Biochemist: What surface of the target does this binder cover?

Structural biologist: A mostly helical face of a putative bacterial toxin of the PIN family. The binder is a nanobody, and it reaches that face with its three CDR loops. All structures and binding outcomes here are computed, and none comes from an assay.

Biochemist: The target sequence is: MIKIILDSNVIISGIVFGGKPRELLSHIVEGRLTLYLSKFIVDEILEILKRKFKYTQPMLFAVETELLSISVIIEPDNEINYIADDEDDNKILECAVSGGCDYIISGDHHLLSIAKYESIEIKSVSDFLDTI

The starting nanobody, numbered sequentially rather than by an antibody scheme, is: QVQLVEYGGGSVQAGGYLRLSCVASGSTSRIGVMGWYRQAPGKERELVASIGRNGSTLYADSVKGRFTISRDNAKNTVYLQMNSLKPEDTAVYYCAAILLFSGNWDYWGQGTQVTVSS

That is our first reference. Does a variant with V33→F and N54→H have reduced affinity?

Structural biologist: Yes, the prediction is that it does. In the reference, V33 in CDR1 packs against target T65 and E66, and N54 in CDR2 hydrogen-bonds to the backbone of target S69. Larger rings may crowd either site, but the variant has no reliable pose to show it.

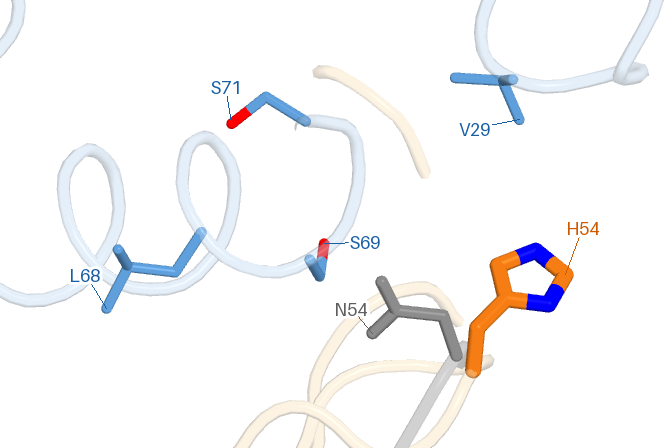
N54→H laid onto the reference pose near target L68 and S69, with the old side chain gray, the new one orange and target residues blue. Each close-up shows one of several predicted models, with close polar atoms joined by dashes; only those that persist from model to model count as bonds in the text.

Biochemist: Does the variant with G52→R, I98→L, L100→D and F101→L retain, exceed or fall short of the reference's binding?

Structural biologist: It is predicted to fall short, with its placement uncertain. G52 in CDR2 only grazes target S69. In CDR3, I98 rests on target A62, L100 on V29, and F101 on R22, L25 and V29. A charge and a smaller side chain could both weaken that largely nonpolar packing.

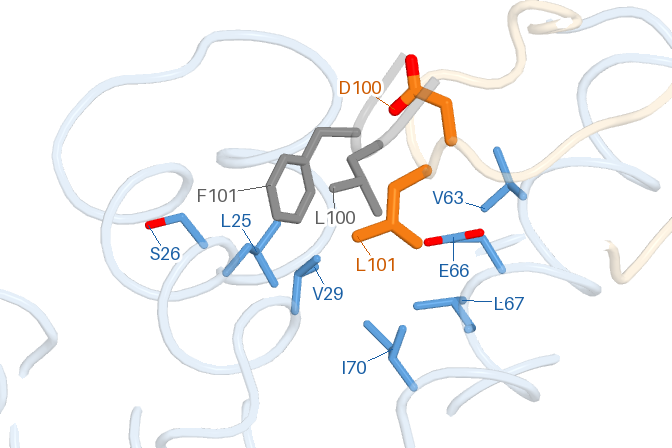
F101→L and L100→D with target L25, V29 and E66.

Biochemist: How do R30→S, N54→G, L58→I and L99→D look for binding?

Structural biologist: Very poor; modelled binding drops sharply, and no convincing pose emerges. R30 in CDR1 has no stable contact, L58 in CDR2 brushes target T65, and L99 in CDR3 brushes target E66. An aspartate might repel that glutamate, and glycine removes the side chain at target S69.

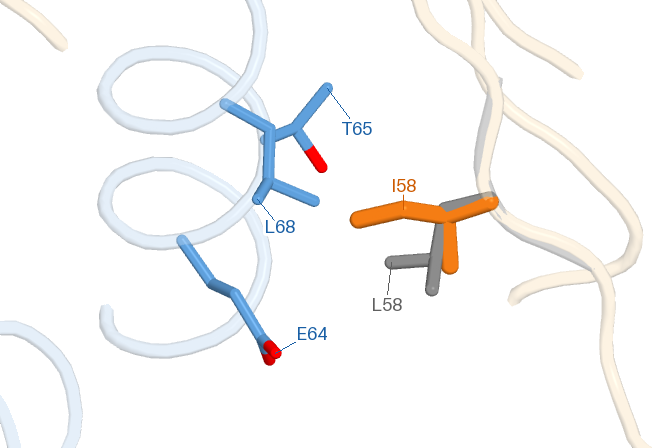
L58→I laid onto the reference pose beside target E64, T65 and L68.

Biochemist: Should I expect N54→G, L58→I, I98→G and G103→A to leave binding intact, or change it?

Structural biologist: Expect a change for the worse. The glycines strip away side chains that meet target S69 and A62, while alanine adds bulk where G103 in CDR3 skims target M59 and V63. Without a dependable pose, these remain possible causes.

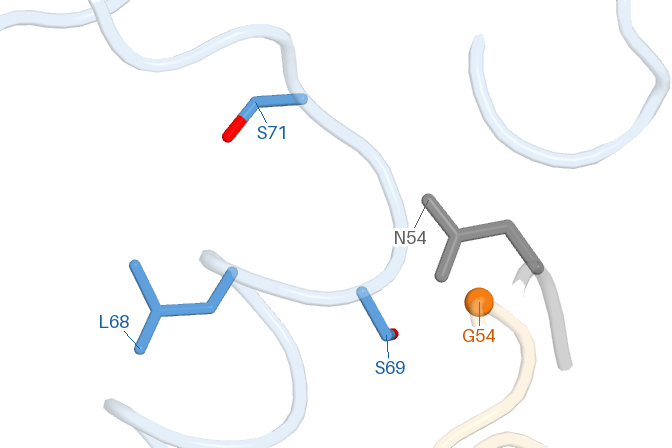
N54→G with target L68, S69 and S71.

Biochemist: Suppose S56→A and T57→A were present. Would this be a poorer binder?

Structural biologist: No, a better one by prediction, so this variant becomes the reference. Both sit in CDR2. A56 gives up serine's hydrogen bond to the backbone of target L68 but still packs on L68 and S69, and binder L58 now packs on L68 too. Position 57 has no lasting contact either way. Nonpolar packing may suit that leucine better than a hydroxyl does.

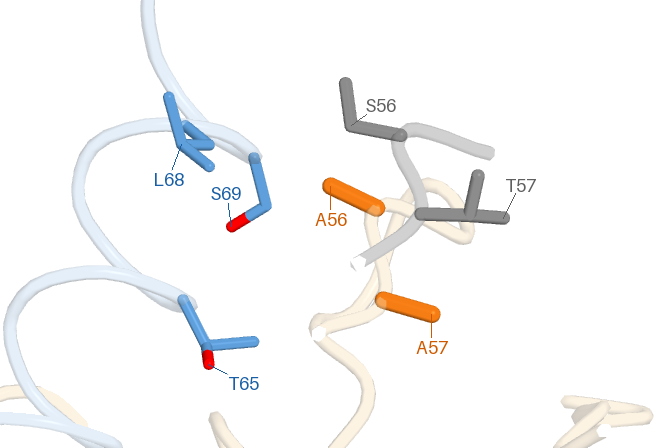
S56→A and T57→A with target T65, L68 and S69.

Biochemist: Do L58→S and I98→F reduce affinity?

Structural biologist: Yes, the predicted loss is large, and the variant finds no settled pose. Binder L58 now lies against target F61, E64, T65 and L68, a patch that a small, polar serine would probably leave exposed. Phenylalanine may also be too big for I98's place against target A62.

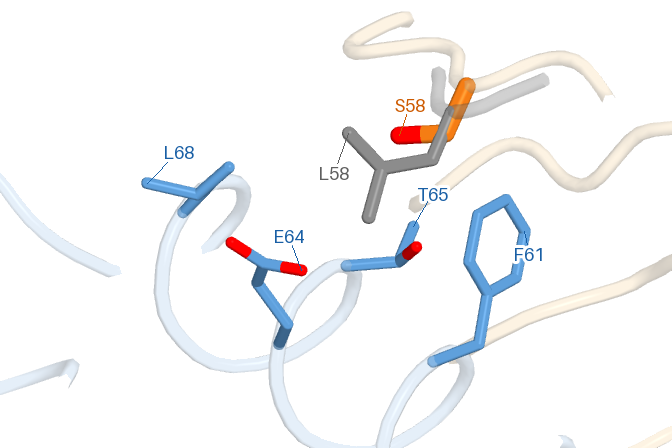
L58→S with target F61, E64, T65 and L68.

Biochemist: Where do R30→S, S50→T, S102→T and N104→I stand against the reference?

Structural biologist: They exceed it in predicted binding, and all four are carried forward. T50 in CDR2 keeps serine's hydrogen bond to target T65 and its packing on F61 and T65. Positions 30 and 102 make no steady contact before or after, and 104 loses a faint touch on target M59. Threonine's extra methyl might fill space, but the contacts do not explain the gain.

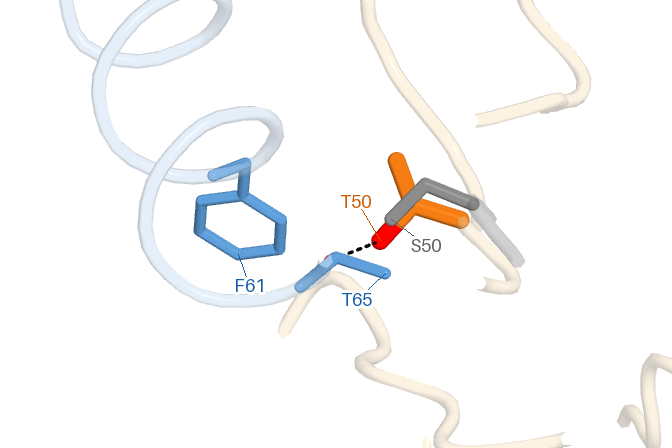
S50→T with target F61 and T65.

Biochemist: How does a variant with Y59→H and F101→Y look?

Structural biologist: Poor; computed binding deteriorates. Binder position 59, in CDR2, only grazes target F61 with either ring. Y101 keeps the backbone hydrogen bond to target E66 and picks up S26, but loses packing on E66 and I70. The added hydroxyl may shift the ring, though this pair does not isolate it.

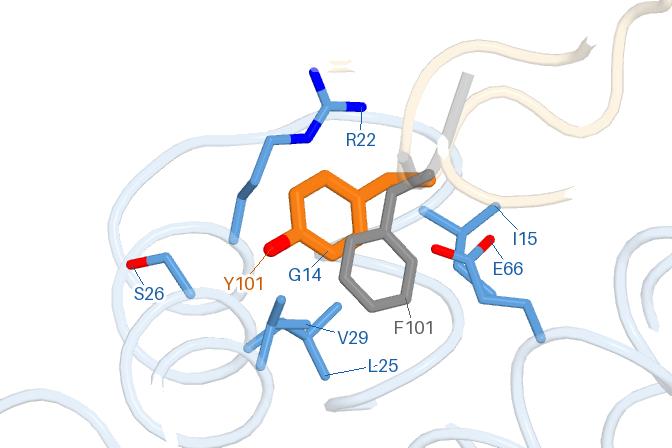
F101→Y with target R22, L25, S26, V29 and E66.

Biochemist: Would G52→K, N54→L, A56→I and G103→D leave binding intact?

Structural biologist: No, they are predicted to make it much worse, and no trustworthy pose remains. Both glycines lie close to the target, so charged side chains may not fit. Leucine cannot make N54's side-chain hydrogen bond to target S69, and isoleucine could crowd target L68.

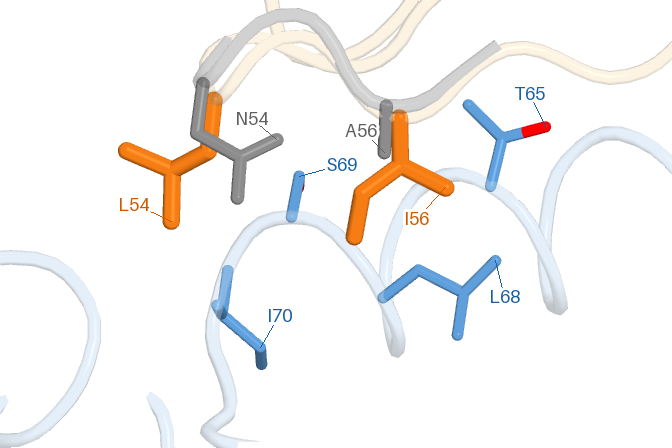
N54→L and A56→I laid onto the reference pose near target L68 and S69.

Biochemist: With A56→S and L58→I, would the nanobody bind less well?

Structural biologist: Yes, according to the prediction. The restored serine packs on target L68 but not S69, and its original hydrogen bond does not return. I58 keeps target F61, E64 and T65 and adds L68, so there is no obvious loss there. That fits a preference for alanine at 56 without proving it.

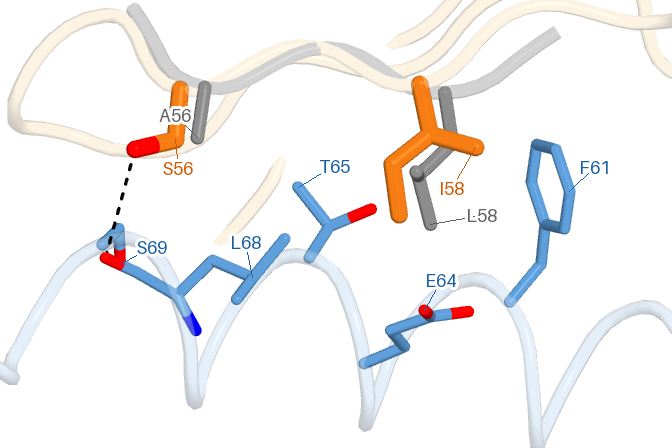
L58→I and A56→S with target F61, T65, L68 and S69.

Biochemist: Do I98→V and L100→K reduce affinity?

Structural biologist: No, they raise the predicted affinity, giving a new reference. Both local contacts loosen: V98 just reaches target A62, and K100 skims V29 and E66. Elsewhere, binder framework residue Y37 gains packing on target P58, and the backbone of binder T102 hydrogen-bonds to target Y55. CDR3 may settle differently, and lysine may suit the nearby glutamate, though no salt bridge appears.

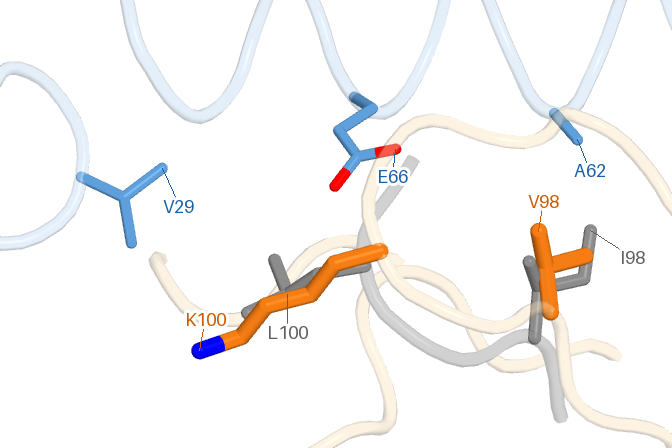
L100→K and I98→V with target V29, A62 and E66.

Biochemist: Does the variant with V33→S and T50→H match, exceed or fall short of that reference?

Structural biologist: It falls far short in the prediction. S33 gains a hydrogen bond to target T65 but loses valine's packing on T65 and E66. H50 loses threonine's bond to T65 and lies on target P58 and F61. Binder A56 also leaves target L68 and S69, and binder L58 leaves E64, suggesting that CDR2 is pushed off the helix.

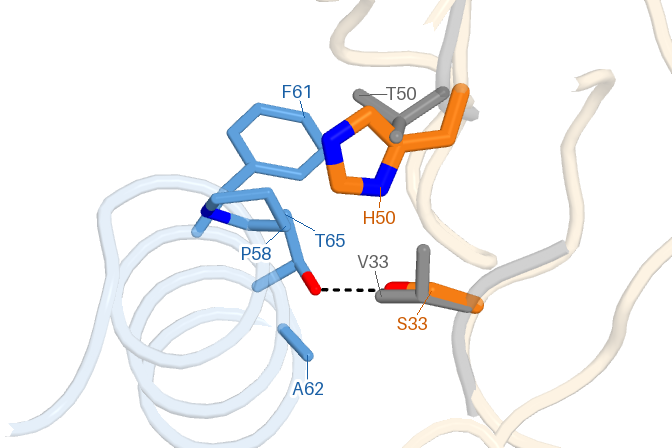
T50→H and V33→S, with the old binder laid onto the new pose, near target P58, F61, A62 and T65.

Biochemist: What is the outlook for L58→I with G103→E?

Structural biologist: Unfavorable; modelled binding weakens. E103 packs on target I15, Y55, M59 and V63 and hydrogen-bonds to Y55, and binder V98 packs on target A62. However, binder I58 and T50 lose target F61, while framework Y37 and L47 lose target P58. The new contacts may come at the cost of tilting the binder and partly burying a charge.

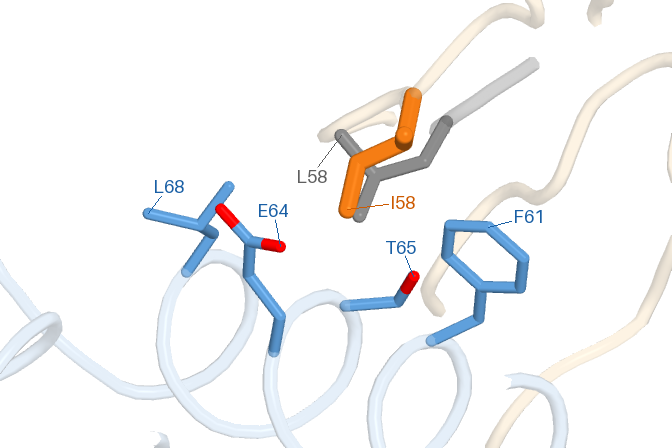
L58→I with target F61, E64, T65 and L68.

Biochemist: Should I expect V33→T, I51→L, N54→K and L58→Y to change binding?

Structural biologist: Yes, expect it to be far worse, with no well-defined pose. I51 in CDR2 hardly meets target T65, but the others alter established contacts. Threonine brings polarity against target A62, T65 and E66, lysine replaces the amide bonded to S69, and tyrosine may overfill the space by F61 and L68.

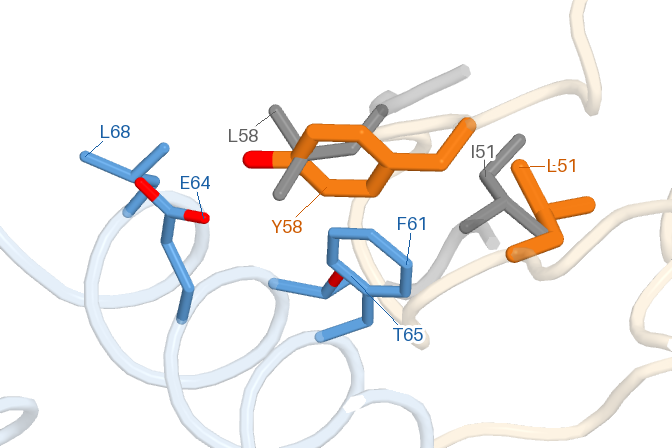
L58→Y and I51→L with target F61, E64, T65 and L68.

Biochemist: Suppose it carried G32→R, V33→F, A56→V and W105→M. Would it be a poorer binder?

Structural biologist: Yes, a much poorer one as computed, and its position is unresolved. The first three add bulk near the target helix, including where G32 in CDR1 skims target E66. W105 in CDR3 packs on target P58 and A62 and hydrogen-bonds to P58's backbone. Methionine lacks both its broad ring and its side-chain NH.

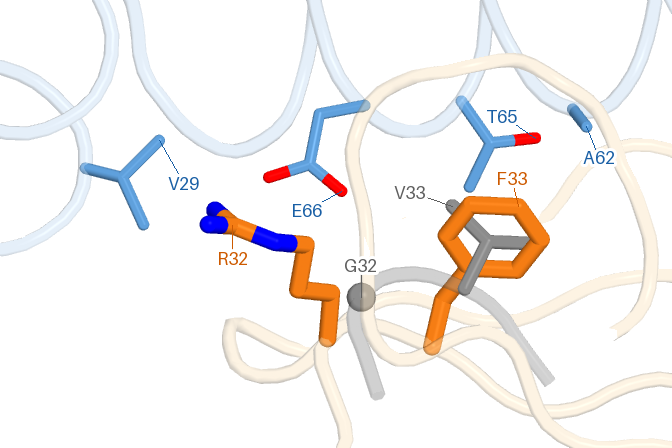
V33→F and G32→R with target V29, A62, T65 and E66.

Biochemist: Do L58→R and F101→L lower affinity?

Structural biologist: Yes, predicted affinity falls. R58 forms a salt bridge with target E64 but gives up T65 and L68. L101 keeps the backbone hydrogen bond to target E66 yet loses packing on S26 and E66, while binder K100 now packs on target V29. The gains apparently do not repay the lost packing.

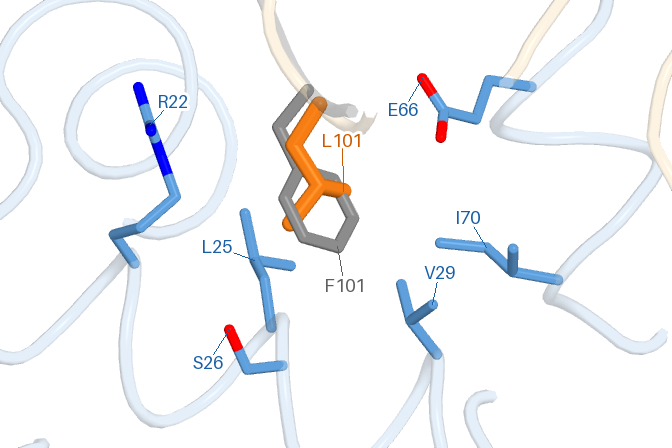
F101→L with target R22, L25, S26, V29 and E66.

Biochemist: How do G52→F and K100→T compare with the reference?

Structural biologist: They fall well short, with a large predicted loss and no credible pose. G52 lies just off target T65 and S69, where a phenyl ring could clash. Threonine also removes the positive charge near target E66, and the two effects cannot be separated.

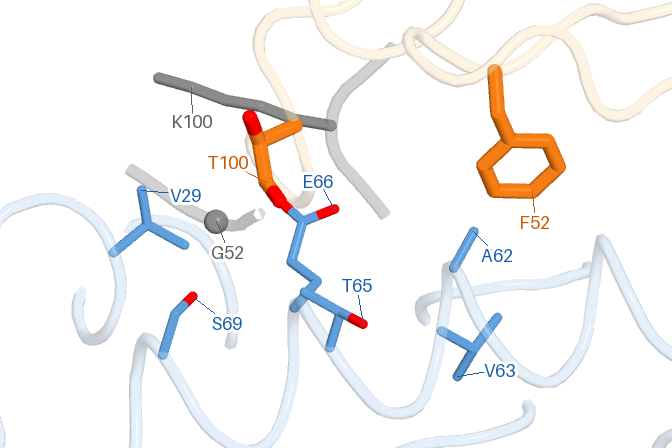
K100→T and G52→F with target V29, T65, E66 and S69.

Biochemist: Which design is best overall?

Structural biologist: The one carrying R30→S, S50→T, S56→A, T57→A, I98→V, L100→K, S102→T and N104→I. It is predicted to bind far better than the start, and its interface is modelled with confidence.

Its sequence is: QVQLVEYGGGSVQAGGYLRLSCVASGSTSSIGVMGWYRQAPGKERELVATIGRNGAALYADSVKGRFTISRDNAKNTVYLQMNSLKPEDTAVYYCAAVLKFTGIWDYWGQGTQVTVSS

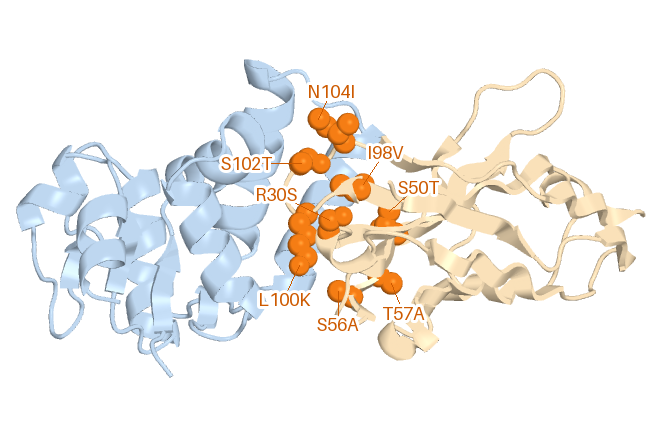
The whole final complex, with the target pale blue, the binder pale orange and side chains that differ from the start as orange spheres.

Biochemist: So what does this target want from a binder?

Structural biologist: The predictions favor compact side chains along the target helix from P58 to S69. On the binder, that means valine at 33 against A62, T65 and E66, a small hydroxyl at 50 for T65, alanine at 56 and leucine at 58 around L68, and asparagine at 54 for the backbone of S69.

They favor aromatics at the edges: binder F101 against target R22, L25, S26, V29 and E66, and binder W105 on target P58 and A62. Framework Y37 and L47 also cover P58, and the backbone of binder T102 reaches target Y55.

They argue against enlarging the binder's glycines at 32, 52 and 103, putting rings at 33 or 50, or trading broad packing for a new hydrogen bond or salt bridge. Every variant combines several replacements, so each single preference remains an inference.